Side-chain replacements in an antibody Fv directed at a HIT family protein

The target was a HIT family protein: MNCPFCTLPKERIVLSNSFGLVIRDGYPISPGHTLVIPHRHIGSFFELEPDERDSLFLLLEESKRGLDKEFQPDGYNIGINDGPSAGQTVPHLHIHLIPRYKYDQEDPRDGVRWIIPEKAKYWTS

The starting Fv, numbered sequentially along each chain, was: VH: EVQLQQSGPELVKPGASVKMSCKASGYTFTSNLSNWVKQSHGKSLEWIGRINLFNDKTFYNQKFKGKATLTVDKSSRTAHMELRSLTSADSALYFCVRTSTFDSFAMNYWGQGTTVTVSS VL: DILLTQSPAILSVSPGERVSFSCRASQSVGMSLHWYQQRTNGSPRLVIKYISMLMSGIPSRFSGSGSGTDFTLSINSVESEDIADYYCQQNYDDPYTFGGGTKLEIK

Predicted structure:
């Protein structure tokens, strides 16, 4: 099975450095939804070498700067689906950078908790 | 391939205004951001500002606030720049510049430039 | 405003030589440093984005490097079609700014 992140067209790549690259998500859930991806074909964040991890975080910072200029989002969710049980569908690590906008959700509280919806809410109103 | 076509050269008198246009063909590869750049004496490059072609939001270099006004015709996705109260210092080559669809930051597509000459 | 200082103002070299263009920023610009080529009577052309990412259609003899405040554009073996002005540009902060340029001449 071919990895879509190992064979990205050059024109899709927003920026890259020694250890990683940035693209816009092909199925964005918000305007500007972005992926930060290591060059090396590895499935897990925990397989990253320290200099790979540092390079990916620099790309994340640069990506946010560009997204701020184009979209002026009100916040971000940053996340990784690490492994099949966490919903990883492409077995090549990708960090989601998801711009958020006022009123894009009725109640945005504790957004990451909603990966398990029945346990997300710990407040009563 | 993306082509940015700018309006033709302008010869104008001091105190007048000029409005120039920039239209893209083949827009599948440009983002919503349109930038404008002034080139004086054929060398010095200055960023004037940018406009988002979808929501009309503008950001100006403070140096050009009051001098330049960026607008967009949403139906044709044509960007416009108006320069007002022209002086000889405004004589220059003016570029429109767009970024690619997936890279809103790197200025990849440059028009041919519009020459403005202010003479008395 | 972030000042970009390019040196030297003029590079004069023989065909086949390696050349390097210097760009120094008055403060860190992260990865947001780009290089443009402008031939006589032409529009600027993006040759390298984000320090080192070579654009499609640009010959592999071009490369970029640097970090923080010090950046270099290099041409490994200069050819006559490389005669142009070269500019660095940052968009780390508004306003975007350009260096003053370096002219490449062939002896």
């Amino acid at each position: 099975m071919n990895c879509p992140f190992c064979t990205l067209p050059k024109e899709r790549i927003v920026l890259s450095n020694s250890f990683g690259l940035v693209i816009r998500d092909g199925y964005p859930i918000s305007p500007g939804h972005t992926l930060v991806i290591p060059h090396r074909h590895i499935g897990s964040f925990f397989e990253l070498e320290p200099d790979e991890r540092d390079s990916l975080f620099l790309l994340l910072e640069e990506s946010k700067r560009g997204l701020d200029k184009e979209f002026q989002p009100d916040g971000y969710n940053i996340g990784i689906n690490d492994g099949p049980s966490a919903g990883q569908t492409v077995p090549h690590l990708h960090i989601h950078l998801i711009p958020r906008y006022k009123y894009d959700q009725e109640d945005p509280r504790d957004g990451v908790r909603w990966i398990i919806p029945e346990k997300a809410k710990y407040w009563t109103s | 391939e993306v082509q940015l076509q700018q309006s033709g050269p302008e010869l104008v008198k001091p105190g007048a205004s000029v409005k120039m246009s920039c239209k893209a063909s083949g827009y599948t590869f440009t983002s919503n951001l349109s930038n404008w750049v002034k080139q004086s004496h054929g060398k010095s490059l200055e960023w004037i500002g940018r406009i988002n072609l979808f929501n009309d939001k503008t950001f100006y270099n403070q140096k050009f606030k009051g001098k330049a006004t960026l607008t967009v015709d949403k139906s044709s996705r044509t960007a416009h720049m108006e320069l007002r109260s022209l002086t000889s210092a405004d004589s220059a080559l003016y570029f429109c510049v767009r970024t690619s669809t997936f890279d809103s930051f790197a200025m990849n597509y440059w028009g041919q430039g519009t020459t403005v000459t202010v003479s008395s | 405003d972030i000042l970009l200082t390019q040196s030297p103002a003029i590079l004069s070299v023989s065909p086949g030589e390696r050349v390097s263009f210097s760009c120094r920023a008055s403060q860190s610009v992260g990865m947001s440093l780009h290089w443009y080529q402008q031939r006589t009577n032409g529009s600027p052309r993006l040759v390298i984005k984000y320090i080192s990412m070579l654009m499609s259609g640009i010959p592999s003899r071009f490369s970029g490097s640097g970090s923080g405040t010090d950046f270099t554009l290099s041409i490994n073996s200069v050819e006559s079609e490389d005669i142009a002005d070269y500019y660095c540009q940052q968009n780390y902060d508004d306003p975007y700014t350009f260096g003053g340029g370096t002219k490449l001449e062939i002896k």

Nothing was measured in the laboratory; all structures and effects were computed predictions.

The first mutant carried heavy-chain K57→D/F105→P. The lysine had rested against target Q72, and the phenylalanine against target G66 and K69. Relative to the starting baseline, the pair made the Fv a far poorer predicted binder. No reliable complex emerged, but proline may have distorted CDR-H3 while withdrawing a large side chain from the target helix.

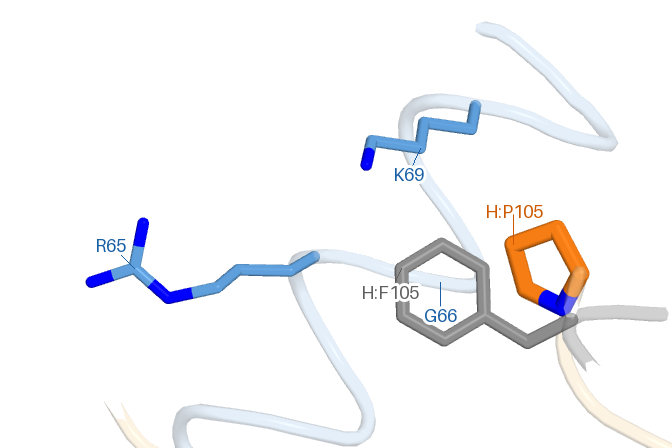
Heavy-chain F105→P, with the old side chain in gray, the new in orange, and target R65, G66 and K69 in blue. The close-ups each come from a single predicted structure, whose polar contacts are dashed; the text follows the consensus of the predictions, so the two can differ.

Light-chain S56→I/D93→S/D94→R replaced residues that respectively grazed target K10, grazed target K69 and formed a salt bridge with that same K69. What it produced was much weaker predicted binding. The Fv could not be placed with confidence, plausibly because arginine turned an attraction to the lysine into repulsion.

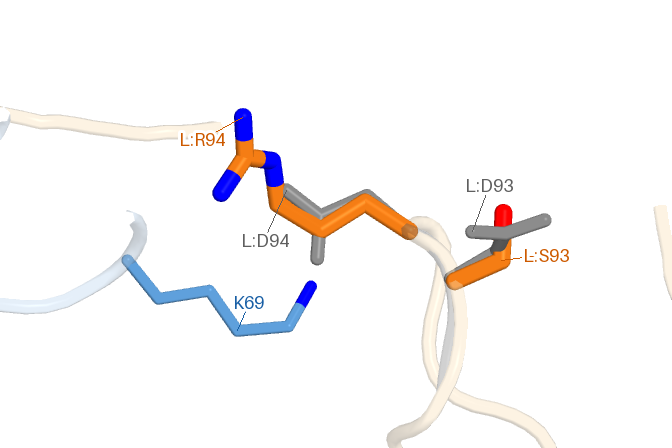
Light-chain D93→S/D94→R near target K69, overlaid on the baseline pose.

In light-chain N91→A/D93→Q, both original residues had only brushed target K69. Against the baseline, the mutant was predicted to leave binding about unchanged. The new side chains just reached target R65, and contacts elsewhere were both gained and lost, suggesting that neither original was essential. The starting design was retained.

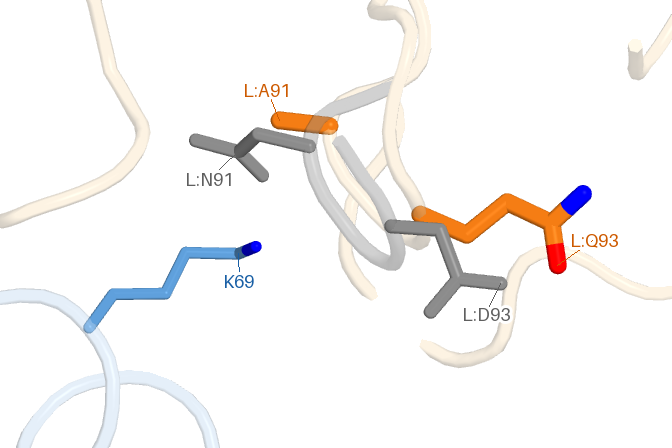
Light-chain N91→A/D93→Q near target K69.

Heavy-chain F102→Y added a hydroxyl to a CDR-H3 ring lying against target R12. It made the Fv a better predicted binder and became the baseline. Tyrosine kept that contact, while heavy-chain N32 gained a hydrogen bond to target E70 and light-chain Y92 lost one to target R65. The hydroxyl had no evident partner, so the local contacts did not explain the gain.

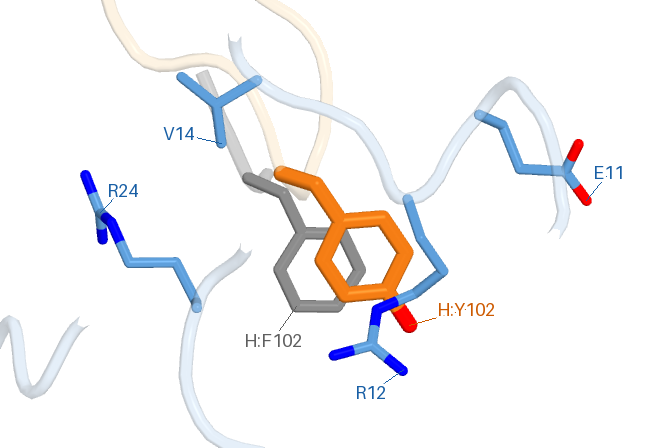
Heavy-chain F102→Y with target E11, R12, V14 and R24.

Light-chain Y92→E/D94→W altered CDR-L3, where the tyrosine lay against target R65 and made backbone hydrogen bonds with R65 and K69, and the aspartate paired with K69. The result was far weaker computed binding, with no dependable pose. As in the earlier mutant at light-chain 94, loss of the salt bridge was a likely contributor, although neither isolated it.

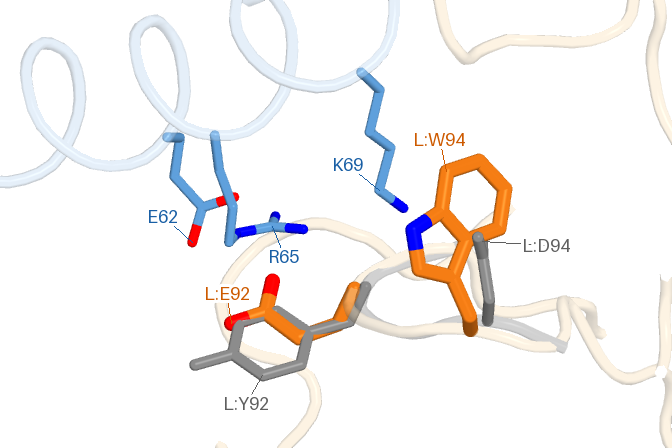
Light-chain Y92→E/D94→W with target E62, R65 and K69, overlaid on the baseline pose.

Heavy-chain N32→R/F105→L replaced the asparagine bonded to target E70 and the ring covering target G66 and K69. The pair was predicted to leave the Fv a better binder and was carried forward. Arginine formed a salt bridge with target E70 and reached F71, while leucine preserved the ring's contacts. Either charge pairing or a better fit against the helix could have been responsible.

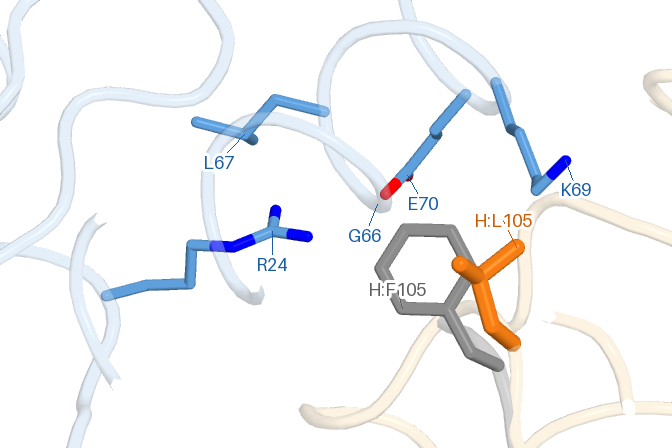
Heavy-chain F105→L with target G66, L67, K69 and E70.

In light-chain M31→V/L54→E, the methionine had spanned target L15, N17, L58, L59 and E62, and the leucine's backbone had bonded to target K10. Relative to the baseline, these replacements made a poorer predicted binder. Glutamate gained a salt bridge with target K10, but valine reached only E62. The new ion pair probably could not compensate for uncovering a largely hydrophobic patch.

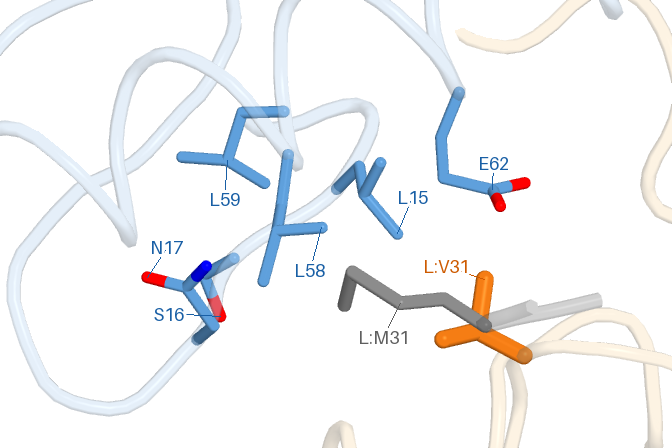
Light-chain M31→V with target L15, N17, L58, L59 and E62.

Heavy-chain L105→K was combined with light-chain Y96→F. Both original residues had contacted target K69, and the leucine also G66. What followed was much weaker predicted binding. The geometry was uncertain, but a positive charge beside target K69 would plausibly be unfavorable, and the missing tyrosine hydroxyl may also have mattered.

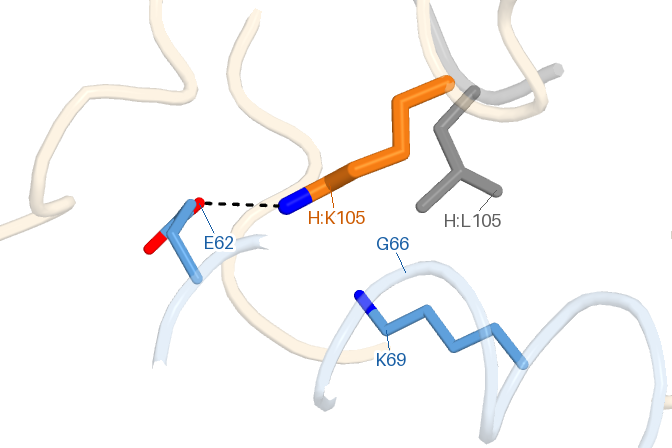
Heavy-chain L105→K with target E62, G66 and K69.

Heavy-chain S34→M/K57→N changed a serine with no persistent target contact and the lysine beside target Q72. The mutant was predicted to bind better than the baseline and succeeded it. Asparagine added a hydrogen bond to target Q72, as suits two amides, and the backbones of heavy-chain R32 and Y102 bonded to target E70 and R24, respectively. Methionine stayed out of steady contact, so any contribution from it was presumably indirect.

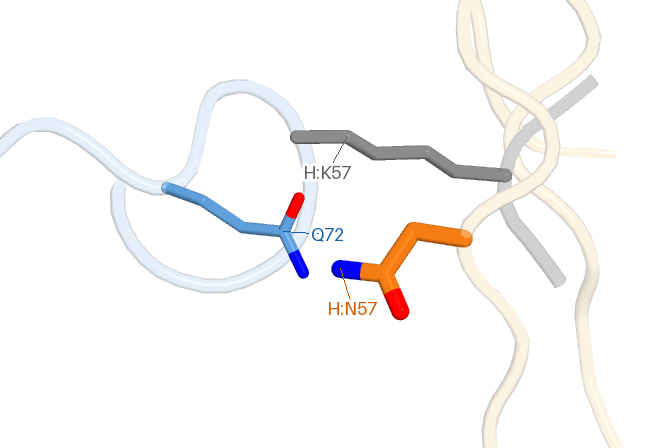
Heavy-chain K57→N beside target Q72.

Heavy-chain T99→P accompanied light-chain G30→S/N91→S. The threonine had made no lasting contact, while the glycine and asparagine had skimmed target E62 and K69, respectively. Together the replacements made a better predicted binder, and all were kept. Light-chain S91 formed a backbone hydrogen bond with target K69, light-chain S30 grazed target L58, and proline remained uninvolved. Heavy-chain S31 also bonded to target E70 and light-chain Y50 met target E62, suggesting a resettling of the loops that could not be assigned to any one replacement.

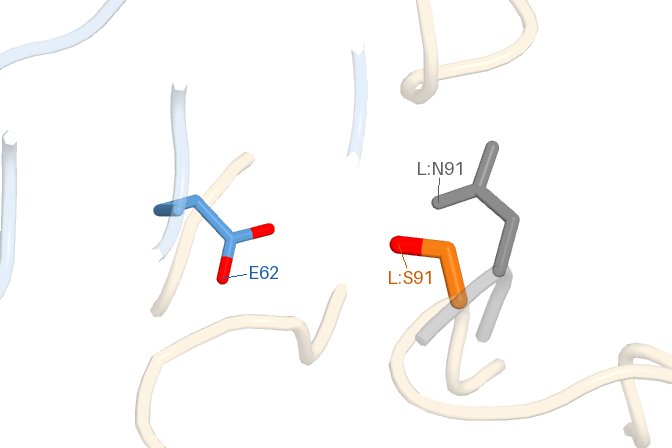
Light-chain N91→S with target E62.

Heavy-chain R32→N reverted an arginine that now lay against target E70 and F71, bonding to E70 through its backbone. It produced essentially unaltered predicted binding, and the baseline kept arginine. Asparagine scarcely reached target E70, so the arginine's contacts appeared dispensable here. This hinted that heavy-chain L105 had supplied the earlier joint gain, although the background had since changed.

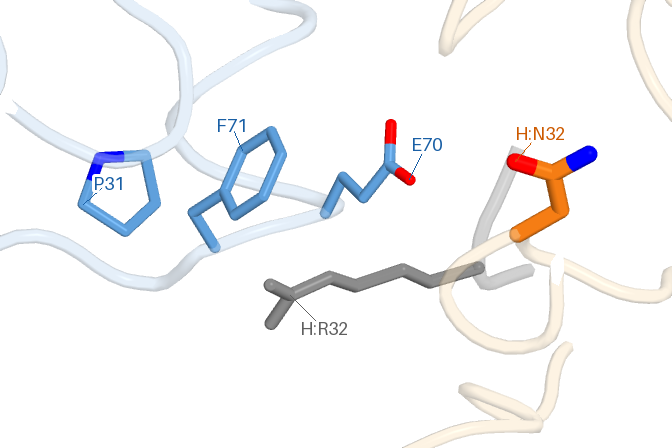
Heavy-chain R32→N with target P31, E70 and F71.

Light-chain Y50→M removed a CDR-L2 ring seated against target L15 and E62. Against the baseline, it was predicted to leave a far poorer binder. Methionine retained only target L15, while light-chain M31 lost that residue, heavy-chain D103 lost target V14, and heavy-chain Y102 lost its bond to target R24. The rigid ring probably supported neighboring loops in a way that a flexible chain could not.

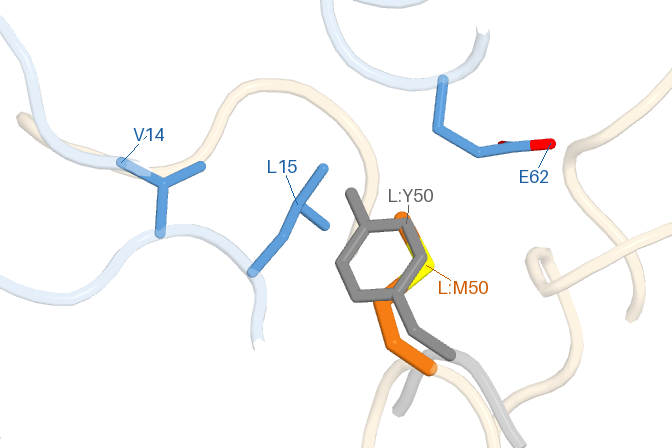
Light-chain Y50→M with target V14, L15 and E62.

Heavy-chain R50→D/S104→R came with light-chain S30→Y. Heavy-chain R50 had lain against target K69 despite their like charges, heavy-chain S104 had hydrogen-bonded to target E70 and the G66 backbone, and light-chain S30 had grazed target L58. The combination made a much poorer predicted binder, without a credible pose. Any relief of repulsion was perhaps outweighed by crowding where large residues replaced the serines.

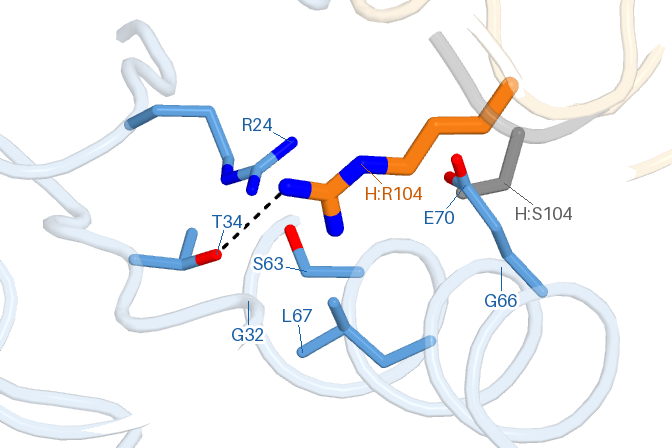
Heavy-chain S104→R with target R24, G66, L67 and E70.

Heavy-chain L33→T and light-chain Y50→W changed the leucine against target E70 and the tyrosine against target L15 and E62. They produced far weaker modelled binding. Both new residues kept those contacts, and tryptophan even bonded to the target V14 backbone. However, hydrogen bonds from heavy-chain S31 and S104 to target E70, and from heavy-chain Y102 to target R24, disappeared. Either replacement might have shifted the heavy-chain loops.

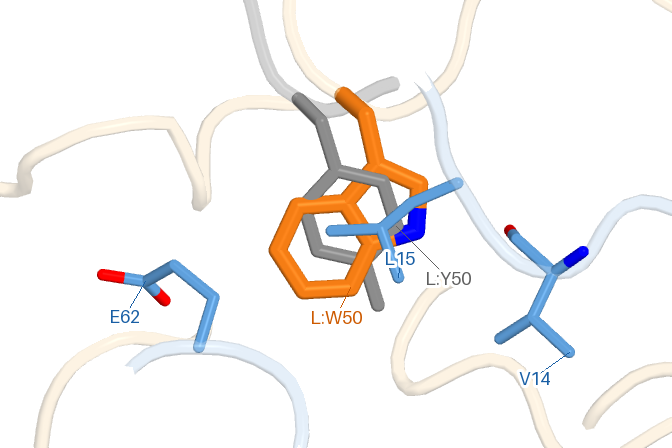
Light-chain Y50→W with target V14, L15 and E62.

Light-chain S32→Y replaced a CDR-L1 serine hydrogen-bonded to target E62 and R65. It was predicted to leave the Fv a far poorer binder than the baseline. No trustworthy arrangement was found, most likely because a ring could not fit where the small serine had approached the helix.

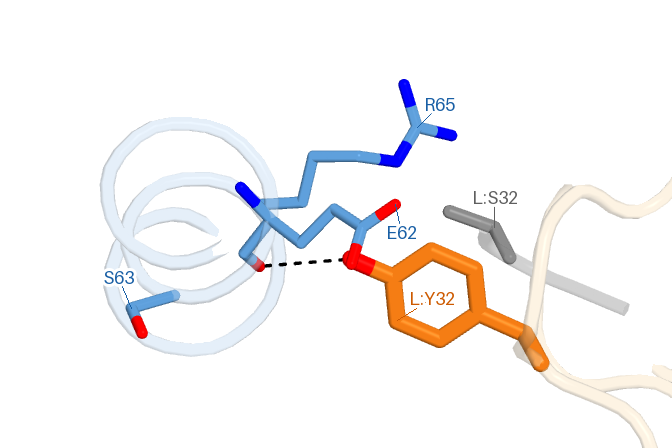
Light-chain S32→Y with target E62, S63 and R65.

The best design combined heavy-chain N32→R/S34→M/K57→N/T99→P/F102→Y/F105→L with light-chain G30→S/N91→S and was predicted to bind far better than the starting Fv, in a confidently modelled complex: VH: EVQLQQSGPELVKPGASVKMSCKASGYTFTSRLMNWVKQSHGKSLEWIGRINLFNDNTFYNQKFKGKATLTVDKSSRTAHMELRSLTSADSALYFCVRPSTYDSLAMNYWGQGTTVTVSS VL: DILLTQSPAILSVSPGERVSFSCRASQSVSMSLHWYQQRTNGSPRLVIKYISMLMSGIPSRFSGSGSGTDFTLSINSVESEDIADYYCQQSYDDPYTFGGGTKLEIK

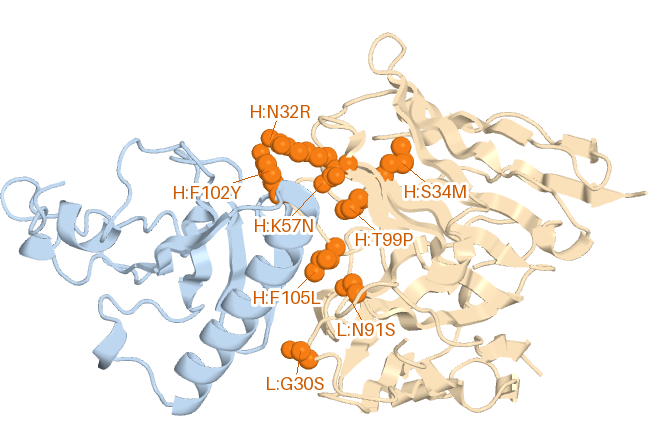
The final complex, with the target in pale blue, the Fv in pale orange and side chains differing from the start as orange spheres.

Overall, the predictions favored a close fit along the target helix from L58 to F71 and over the strand at V14 and L15. In the light chain, this meant a long hydrophobic residue at 31, a small hydrogen-bonding one at 32, tyrosine at 50 and probably an acid at 94 facing target K69. In the heavy chain, it meant tyrosine at 102 and, on the less direct evidence of combined replacements, serine at 104 beside target E70, leucine at 105 over target G66 and asparagine at 57 facing target Q72. The predictions disfavored mutants that put bulk in place of the helix-bonded serines, added positive charge near target K69, or reduced the coverage of target L15, even when a new polar contact formed elsewhere.